# Reshaping a nanobody's interface with a DUF370 protein

The surface this nanobody covers is a largely hydrophobic patch, formed by helices and neighbouring strands and bordered by polar loops. It belongs to a DUF370 domain-containing protein from Fictibacillus. All structures and binding outcomes here are computed, and none has been tested by experiment.

Target sequence: MLIHLGEDEVIPSKEILAIMDYASFTASALAKGFLSLQQEKKSLTSLCDAQPKSVVITDRQIYLSPLSAATLKKRAEDKGFLGQSWSLK

Starting nanobody: QVQLVESGGGLVQAGGSLRLSCAASGYTSSIFIMGWYRQAPGKERELVAGILSVGGITYYADSVKGRFTISRDNAKNTVYLQMNSLKPEDTAVYYCAAVSFSRLSYEYWGQGTQVTVSS

Here is the predicted structure of the unmutated complex.
């Protein structure tokens, strides 16, 4: 099942390891460091020009999405495979 | 609420190895990231390595990639930093850090452990 992350980016829902609120994630220096290192390695894809609303973690890529974590979780639940554990809890 | 206890620092010759340990205690179930920073005299604190609880994903600064390995023992809530092929440039105070994500994002820090690499 494919999940739209915003713009034209679509990924398989089974590849998603976590979906987190961007502001909450970046409140931590350790988490900011993770994003910076992924950007330096070109393993981070931003799907928005303005402030992102969510961080989507997969085992190959990290996405910054203009859609909220709640919206993306809803899309994954509506279209995705059940049984995945999400970090929003 | 979370306490981090570091060990394993010391003095070692260039080319040598050390293993740092960081044991987490307290309310550890919401910890999402654990990792290591270091700070050398007169330099900014820099991220060295981290490990996410999801998928066991690890990440490293370029300066240590291939020489350092971060790992986690889930049963002991302990994170390790295996440091091989040490260089004098690795001399710093190494800090363990953890981030929890439950209702709020909280960051926890250890006291730091000195690593000194002599040439």
């Amino acid at each position: 099942m494919l999940i739209h992350l915003g713009e034209d980016e679509v990924i398989p829902s089974k590849e998603i390891l976590a979906i987190m609120d961007y502001a909450s994630f970046t409140a931590s220096a350790l988490a900011k460091g993770f994003l910076s290192l992924q950007q330096e390695k070109k393993s981070l894809t931003s799907l928005c020009d303005a402030q992102p609303k969510s961080v989507v973690i997969t085992d190959r890529q990290i996405y910054l999405s203009p859609l909220s974590a709640a919206t993306l979780k809803k899309r994954a639940e509506d279209k995705g495979f059940l049984g995945q554990s999400w970090s929003l809890k | 609420q979370v306490q981090l206890v570091e060990s394993g620092g010391g003095l070692v010759q260039a080319g040598g190895s050390l293993r740092l340990s960081c044991a987490a205690s307290g309310y550890t179930s919401s910890i999402f990231i654990m990792g290591w920073y270091r700070q050398a005299p007169g330099k900014e604190r820099e991220l060295v390595a981290g490990i996410l609880s999801v998928g066991g994903i690890t990440y490293y600064a370029d300066s240590v990639k291939g020489r350092f390995t971060i790992s986690r023992d889930n049963a002991k809530n302990t994170v390790y930093l295996q440091m091989n092929s040490l260089k004098p440039e690795d001399t710093a105070v190494y800090y363990c850090a953890a981030v929890s994500f439950s209702r709020l994002s909280y960051e926890y820090w250890g006291q730091g452990t000195q690593v000194t690499v002599s040439s």

Residues are numbered sequentially along each chain, not by an antibody scheme. Edits are always in the binder, and target residues are labelled as such. Each design is made from the running best and compared with it.

## The helical patch and its rim

The first design is M34T+I57P+E107D. Binder M34 grazes target L30, binder I57 lightly touches target L17 and I57 to D59, and E107 hydrogen-bonds to target S28, A29 and L30. In this variant, predicted recognition of the target is about the same, so the starting sequence stays. Proline packs on target R60, Q61 and I62, while the shorter aspartate loses the bond to target A29. Gains and losses may cancel.

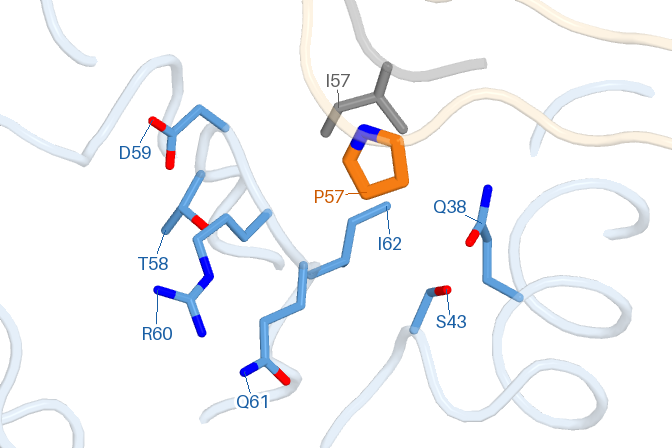
I57P near target Q38 and T58 to I62, with the old binder laid onto the new pose; in close-ups the old side chain is gray, the new one orange and the target blue. The close-ups each come from a single predicted structure, whose polar contacts are dashed; only those that persist from model to model count as bonds in the text.

I33L changes a CDR1 residue that rests on target F25, L30 and A31. This binder is predicted to bind more tightly and becomes the running best. Leucine keeps target A31 and reaches F34, and the backbone of binder G56 now bonds to that of target D59. Leucine branches farther from the backbone than isoleucine, which probably suits the distance to the aromatic ring.

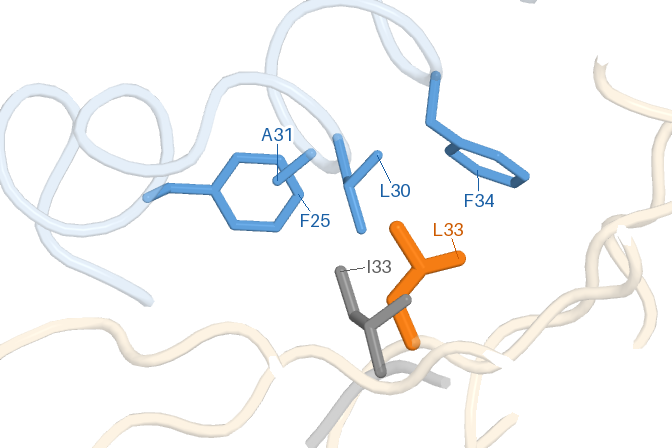
I33L beside target F25, L30, A31 and F34.

G56S adds a side chain to a CDR2 glycine whose backbone hydrogen-bonds to target D59. Once it is in the sequence, predicted affinity is higher, and the edit is carried forward. Serine keeps the backbone bonds and adds one of its own to target D59, a likely source of the gain.

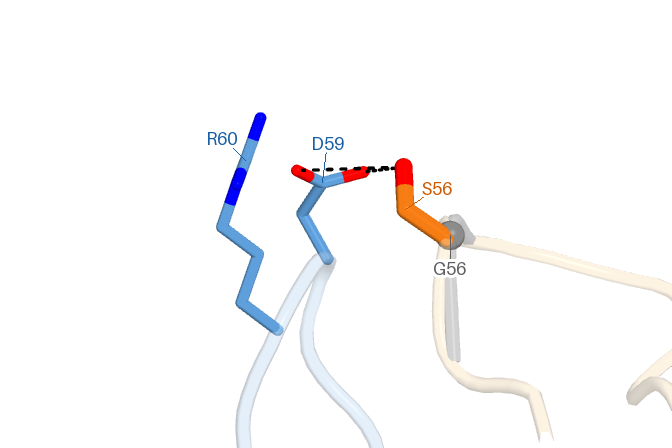
G56S beside target D59 and R60.

L33V shortens the leucine lying against target A31 and F34. In the L33V variant, predicted recognition is far poorer. The pose shifts, and valine packs only on target L30. It is just as nonpolar in character, but seems too short to reach target F34.

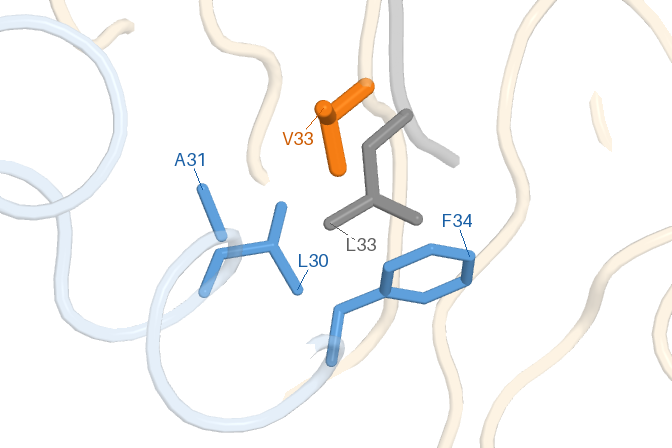
L33V with target L30, A31 and F34.

## CDR1 and CDR2 along the strands

In S29Q+F32W+V54S, the old S29 brushes target W86, F32 packs on target M20, F25 and A31, and V54 covers target L17. The design is expected to bind much more loosely. Tryptophan touches more residues, but the binder moves, S54 leaves target L17, and S56 loses its backbone bonds to target D59. Either the bulkier ring or the loss of a hydrophobic side chain could be responsible.

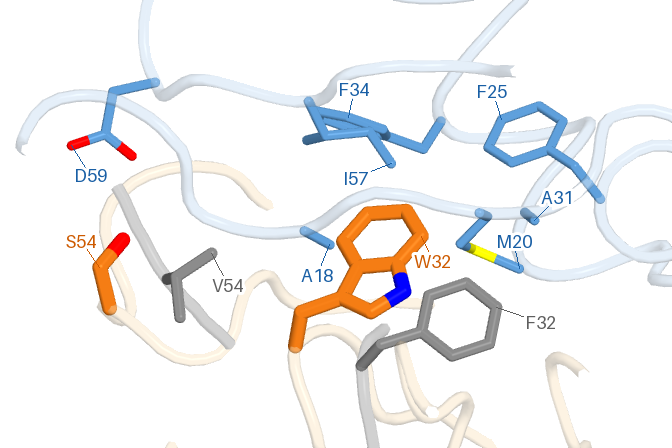
F32W and V54S among target A18, M20, F25, A31, F34, I57 and D59.

F32L+V54I+S56G changes the same phenylalanine and valine, along with the serine bonded to target D59. With these edits in place, predicted affinity is far lower. Isoleucine still covers target L17, but leucine gives up target F25 and A31, and glycine cannot make the side-chain bond. Both losses plausibly contribute.

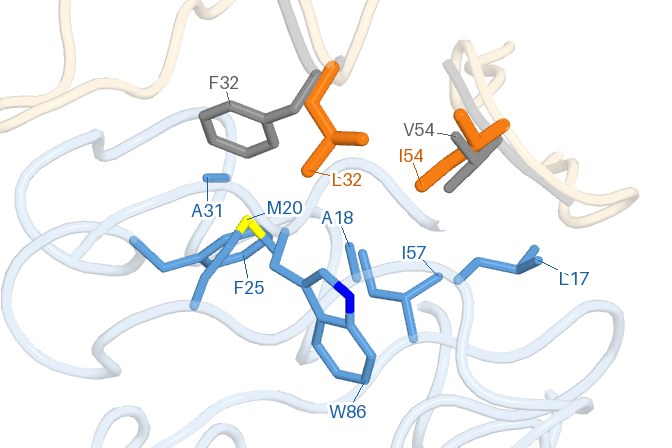
F32L and V54I near target L17, M20, F25, A31 and I57.

I57R puts a charge where the binder's isoleucine packs on target F34, Q38, R60, Q61 and I62. In this variant, modelled recognition is essentially intact, and the running best is unchanged. In a shifted pose, arginine hydrogen-bonds to target Q38 and the backbone of target D59 and R60. These polar contacts appear to compensate for lost packing.

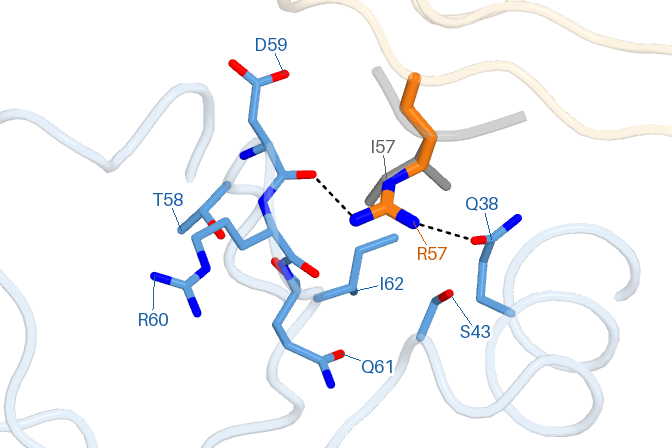
I57R beside target Q38 and T58 to I62.

L33I+S53G+Y59F alters the leucine on target A31 and F34, a serine against target W86, and a tyrosine on target F34 and L37. The result is predicted to bind more loosely. F59 keeps the tyrosine's packing, but I33 no longer reaches target F34, and the shifted pose breaks the backbone bonds from S56 to target D59. This fits a preference for leucine at 33, without isolating it.

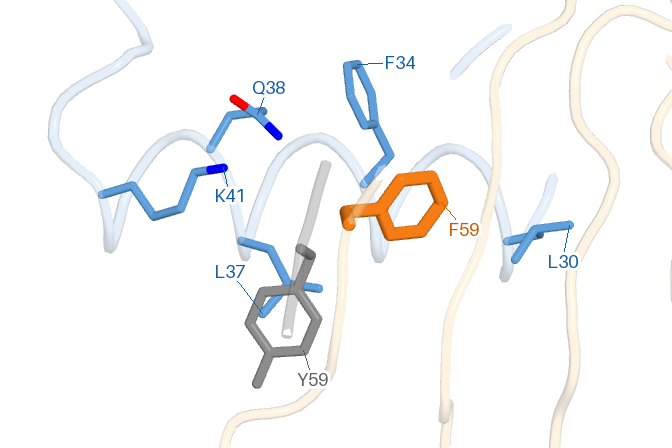
Y59F with target L30, F34, L37, Q38 and K41.

## CDR3 and the neighbouring CDR2 loop

G50L+V99H+S102Y enlarges three residues: G50 just reaches target F34, V99 packs on target L30, and S102 has no lasting contact. Once these edits are made, predicted affinity is far lower. No reliable arrangement of the complex emerges, so crowding at position 50 or 99 is only a guess.

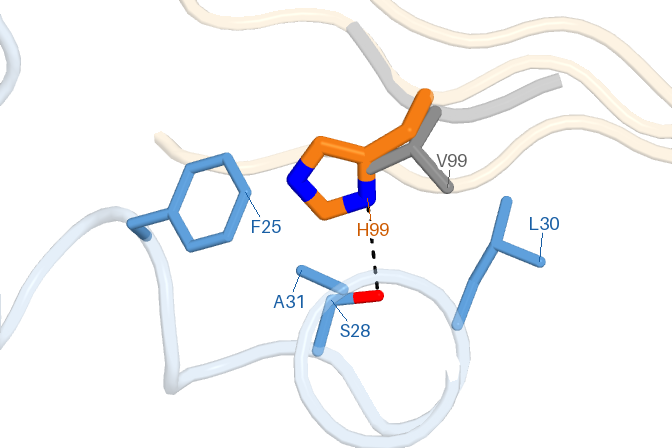
V99H near target F25, S28, L30 and A31.

I57H returns to the binder isoleucine that spans target F34, Q38 and R60 to I62. In the I57H variant, predicted recognition is poorer. Histidine keeps part of that packing and bonds to the backbone of target T58, but S56 loses its backbone-to-backbone bond with target D59. The rigid ring may fit this edge less easily than isoleucine or flexible arginine.

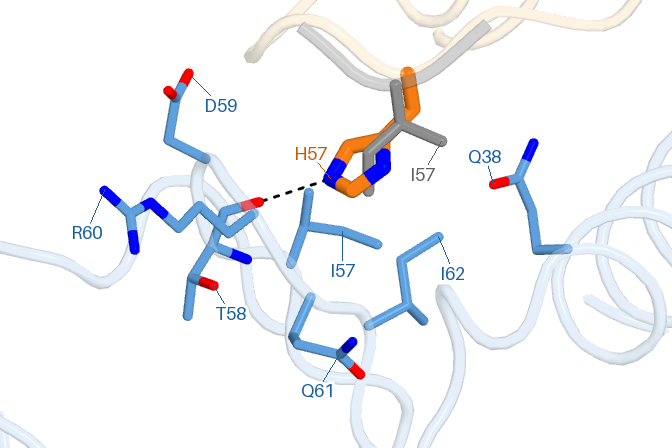
I57H beside target Q38 and I57 to I62.

S56T+V99I+F101Y slightly enlarges the serine on target D59, the valine on target L30 and the phenylalanine on target M20 and S24. This binder is expected to hold the target much more loosely. The pose shifts, and although I99 gains packing, T56 loses steady contact and Y101 only skims target S87 and K89. Small additions seem able to dislodge two anchors, though which edit does so is unclear.

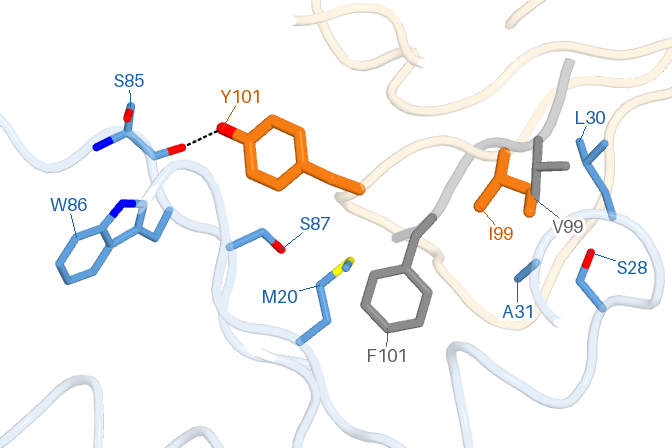
F101Y and V99I near target M20, S28, L30, A31 and S85 to S87.

S53T+S56H+S105T replaces three serines, which respectively pack on target W86, bond to target D59 and bond to the backbone of target S24. With all three in the sequence, predicted affinity is higher, and this becomes the running best. H56 still bonds to target D59 and packs on D59 and R60. T105 keeps its bond and adds packing on target A27 and S28, while T53 only brushes target W86. Adding packing while preserving hydrogen bonds is the likely benefit, but the credit cannot be divided.

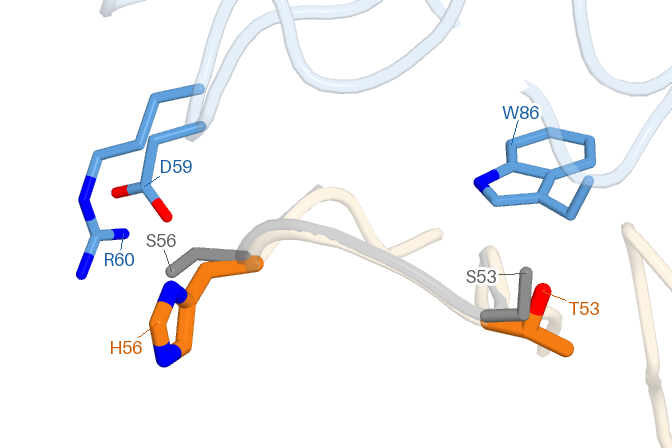
S56H and S53T with target D59, R60 and W86.

## The CDR2 turn and the loop around target D59

G55R places a long side chain on a glycine that lightly touches target L17 and D59. In the G55R variant, predicted recognition is far poorer. Arginine packs on both and bonds to the target backbone, but the pose shifts and H56 loses its hydrogen bonds to target D59. Glycine probably allows a turn shape that positions its neighbour, which matters more than the new contacts.

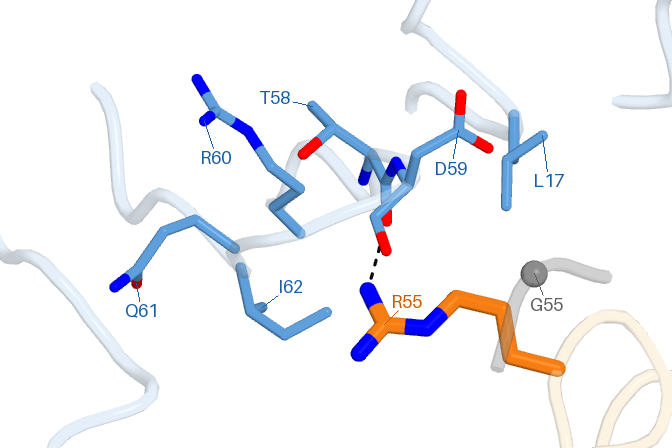
G55R beside target L17 and T58 to I62.

G55P+I57D+F101H changes that glycine, the isoleucine spanning target F34 to I62, and the phenylalanine on target M20, S24 and S87. The design is predicted to bind much more loosely. In the shifted pose, proline makes no steady contact, V54 leaves target L17, and H101 packs on target A18 and M20. D57 forms a salt bridge with target K41, which apparently cannot make up for the lost packing.

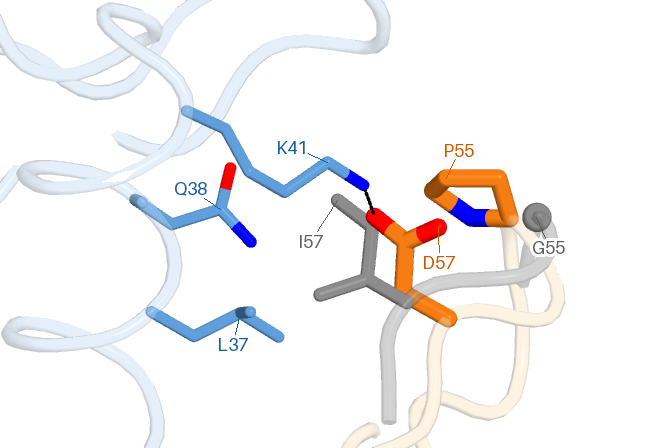
I57D and G55P with target L37, Q38 and K41, the old binder laid onto the new pose.

## The side chains around target M20 to S28

T105R replaces the threonine that bonds to the backbone of target S24 and packs on target A27 and S28. Once it is in the sequence, predicted affinity is lower. Arginine finds no stable partner, suggesting that this spot suits a short side chain whose hydroxyl can reach the backbone.

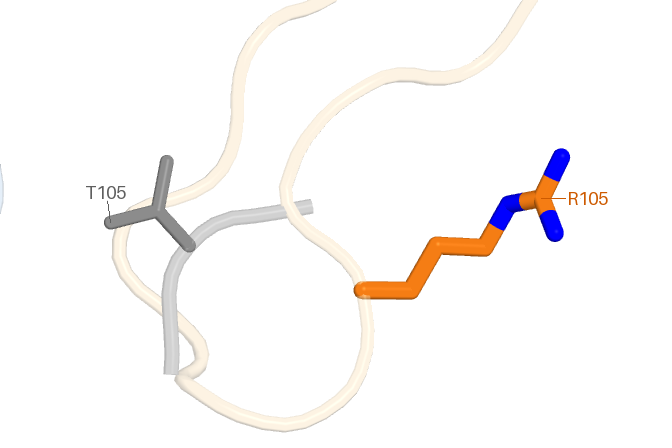
T105R, with the old binder laid onto the new pose and no target residue close enough to draw.

F32V shrinks the ring that touches target M20, F25, A31 and W86. In the F32V variant, modelled recognition is poorer. Valine retains only target M20 and F25, so the ring's breadth is probably what lets it bridge all four.

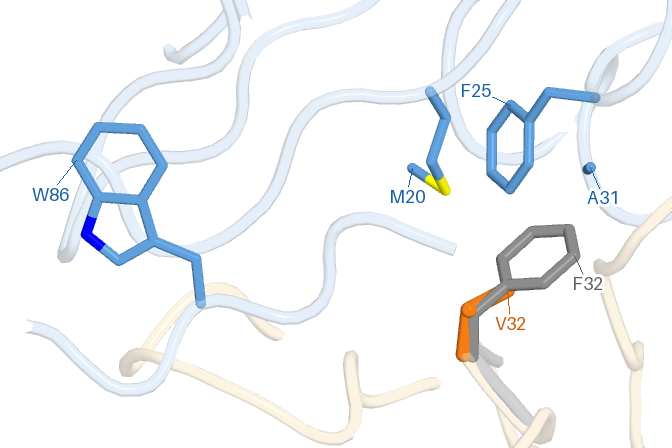
F32V among target M20, F25, A31 and W86.

## Across the three loops

V54I+H56G+I57R edits the valine on target L17 and W86, the histidine on target D59 and R60, and the isoleucine next to it on target F34, Q38 and R60 to I62. This binder is expected to bind much more loosely. I54 keeps its partners and R57 again forms hydrogen bonds, but G56 has no steady contact. Since I57R alone was tolerated earlier, the missing histidine is a reasonable suspect, though V54I is not cleared.

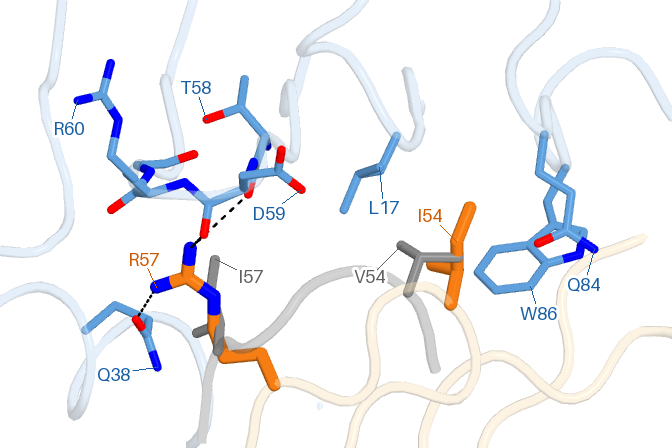
I57R and V54I near target L17, Q38, T58 to Q61 and W86.

L33I+T53S+V54I changes the leucine on target A31 and F34, the threonine grazing target W86, and the valine on target L17 and W86. With these edits, predicted affinity is far lower. I33 again misses target F34, and positions 53 and 54 both lose target W86. Several conservative changes seem to add up to a poor fit.

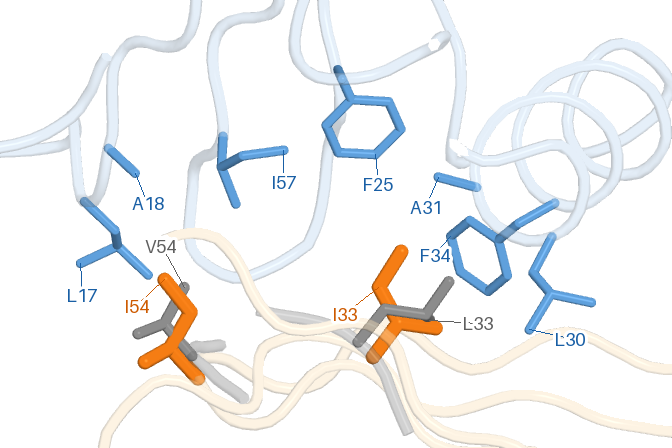
L33I and V54I near target L17, F25, A31, F34 and I57.

F101L removes the CDR3 ring that packs on target M20, S24 and S87. In the F101L variant, predicted recognition is far poorer. Leucine still touches target M20 and S24 and picks up L88, so its own contacts hardly explain the drop. T105, however, loses its bond to target S24, hinting that the ring helps hold CDR3 in place.

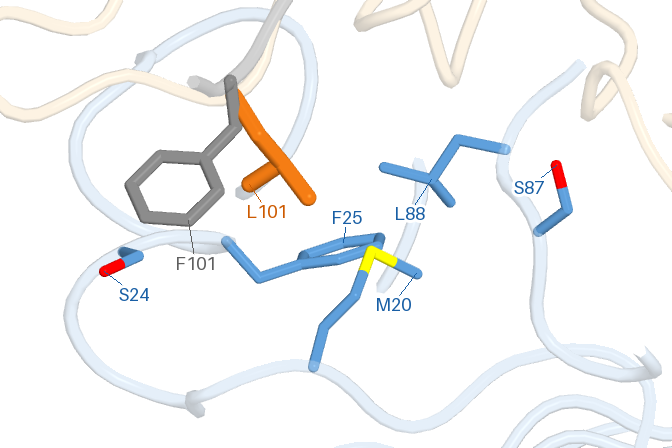
F101L with target M20, S24, F25, S87 and L88.

## The whole interface

The best design overall carries I33L+S53T+G56H+S105T, with position 56 reached by way of serine. Its interface is modelled with confidence, and it is predicted to bind far better than the starting nanobody.

Best sequence: QVQLVESGGGLVQAGGSLRLSCAASGYTSSIFLMGWYRQAPGKERELVAGILTVGHITYYADSVKGRFTISRDNAKNTVYLQMNSLKPEDTAVYYCAAVSFSRLTYEYWGQGTQVTVSS

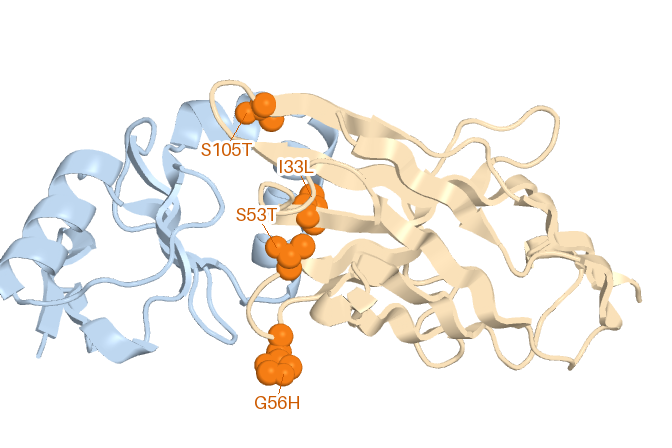
The final complex, with the target pale blue, the binder pale orange and side chains that differ from the start as orange spheres.

The predictions favor closely fitted hydrophobic side chains at the centre: leucine at binder position 33 to reach target F34, and phenylalanine at 32 and 101 around target M20. Binder L52 and Y59 also pack on target F34, and V54 covers target L17. Binder Y37, V99 and W109 surround target L30, while E107 bonds to target S28 and the backbone beyond it.

At the rim, they favor side chains that hydrogen-bond without displacing their loops: histidine or serine at 56 for target D59, and threonine or serine at 105 for the backbone of target S24. The larger of each pair adds packing and appears in the best design. Position 55 does best as glycine, while 57 accepts isoleucine or arginine more readily than histidine.

The predictions argue against smaller side chains at 32, 33 and 101, against arginine at 55 or 105, and against any new contact that comes at the cost of the hydrogen bonds to target D59.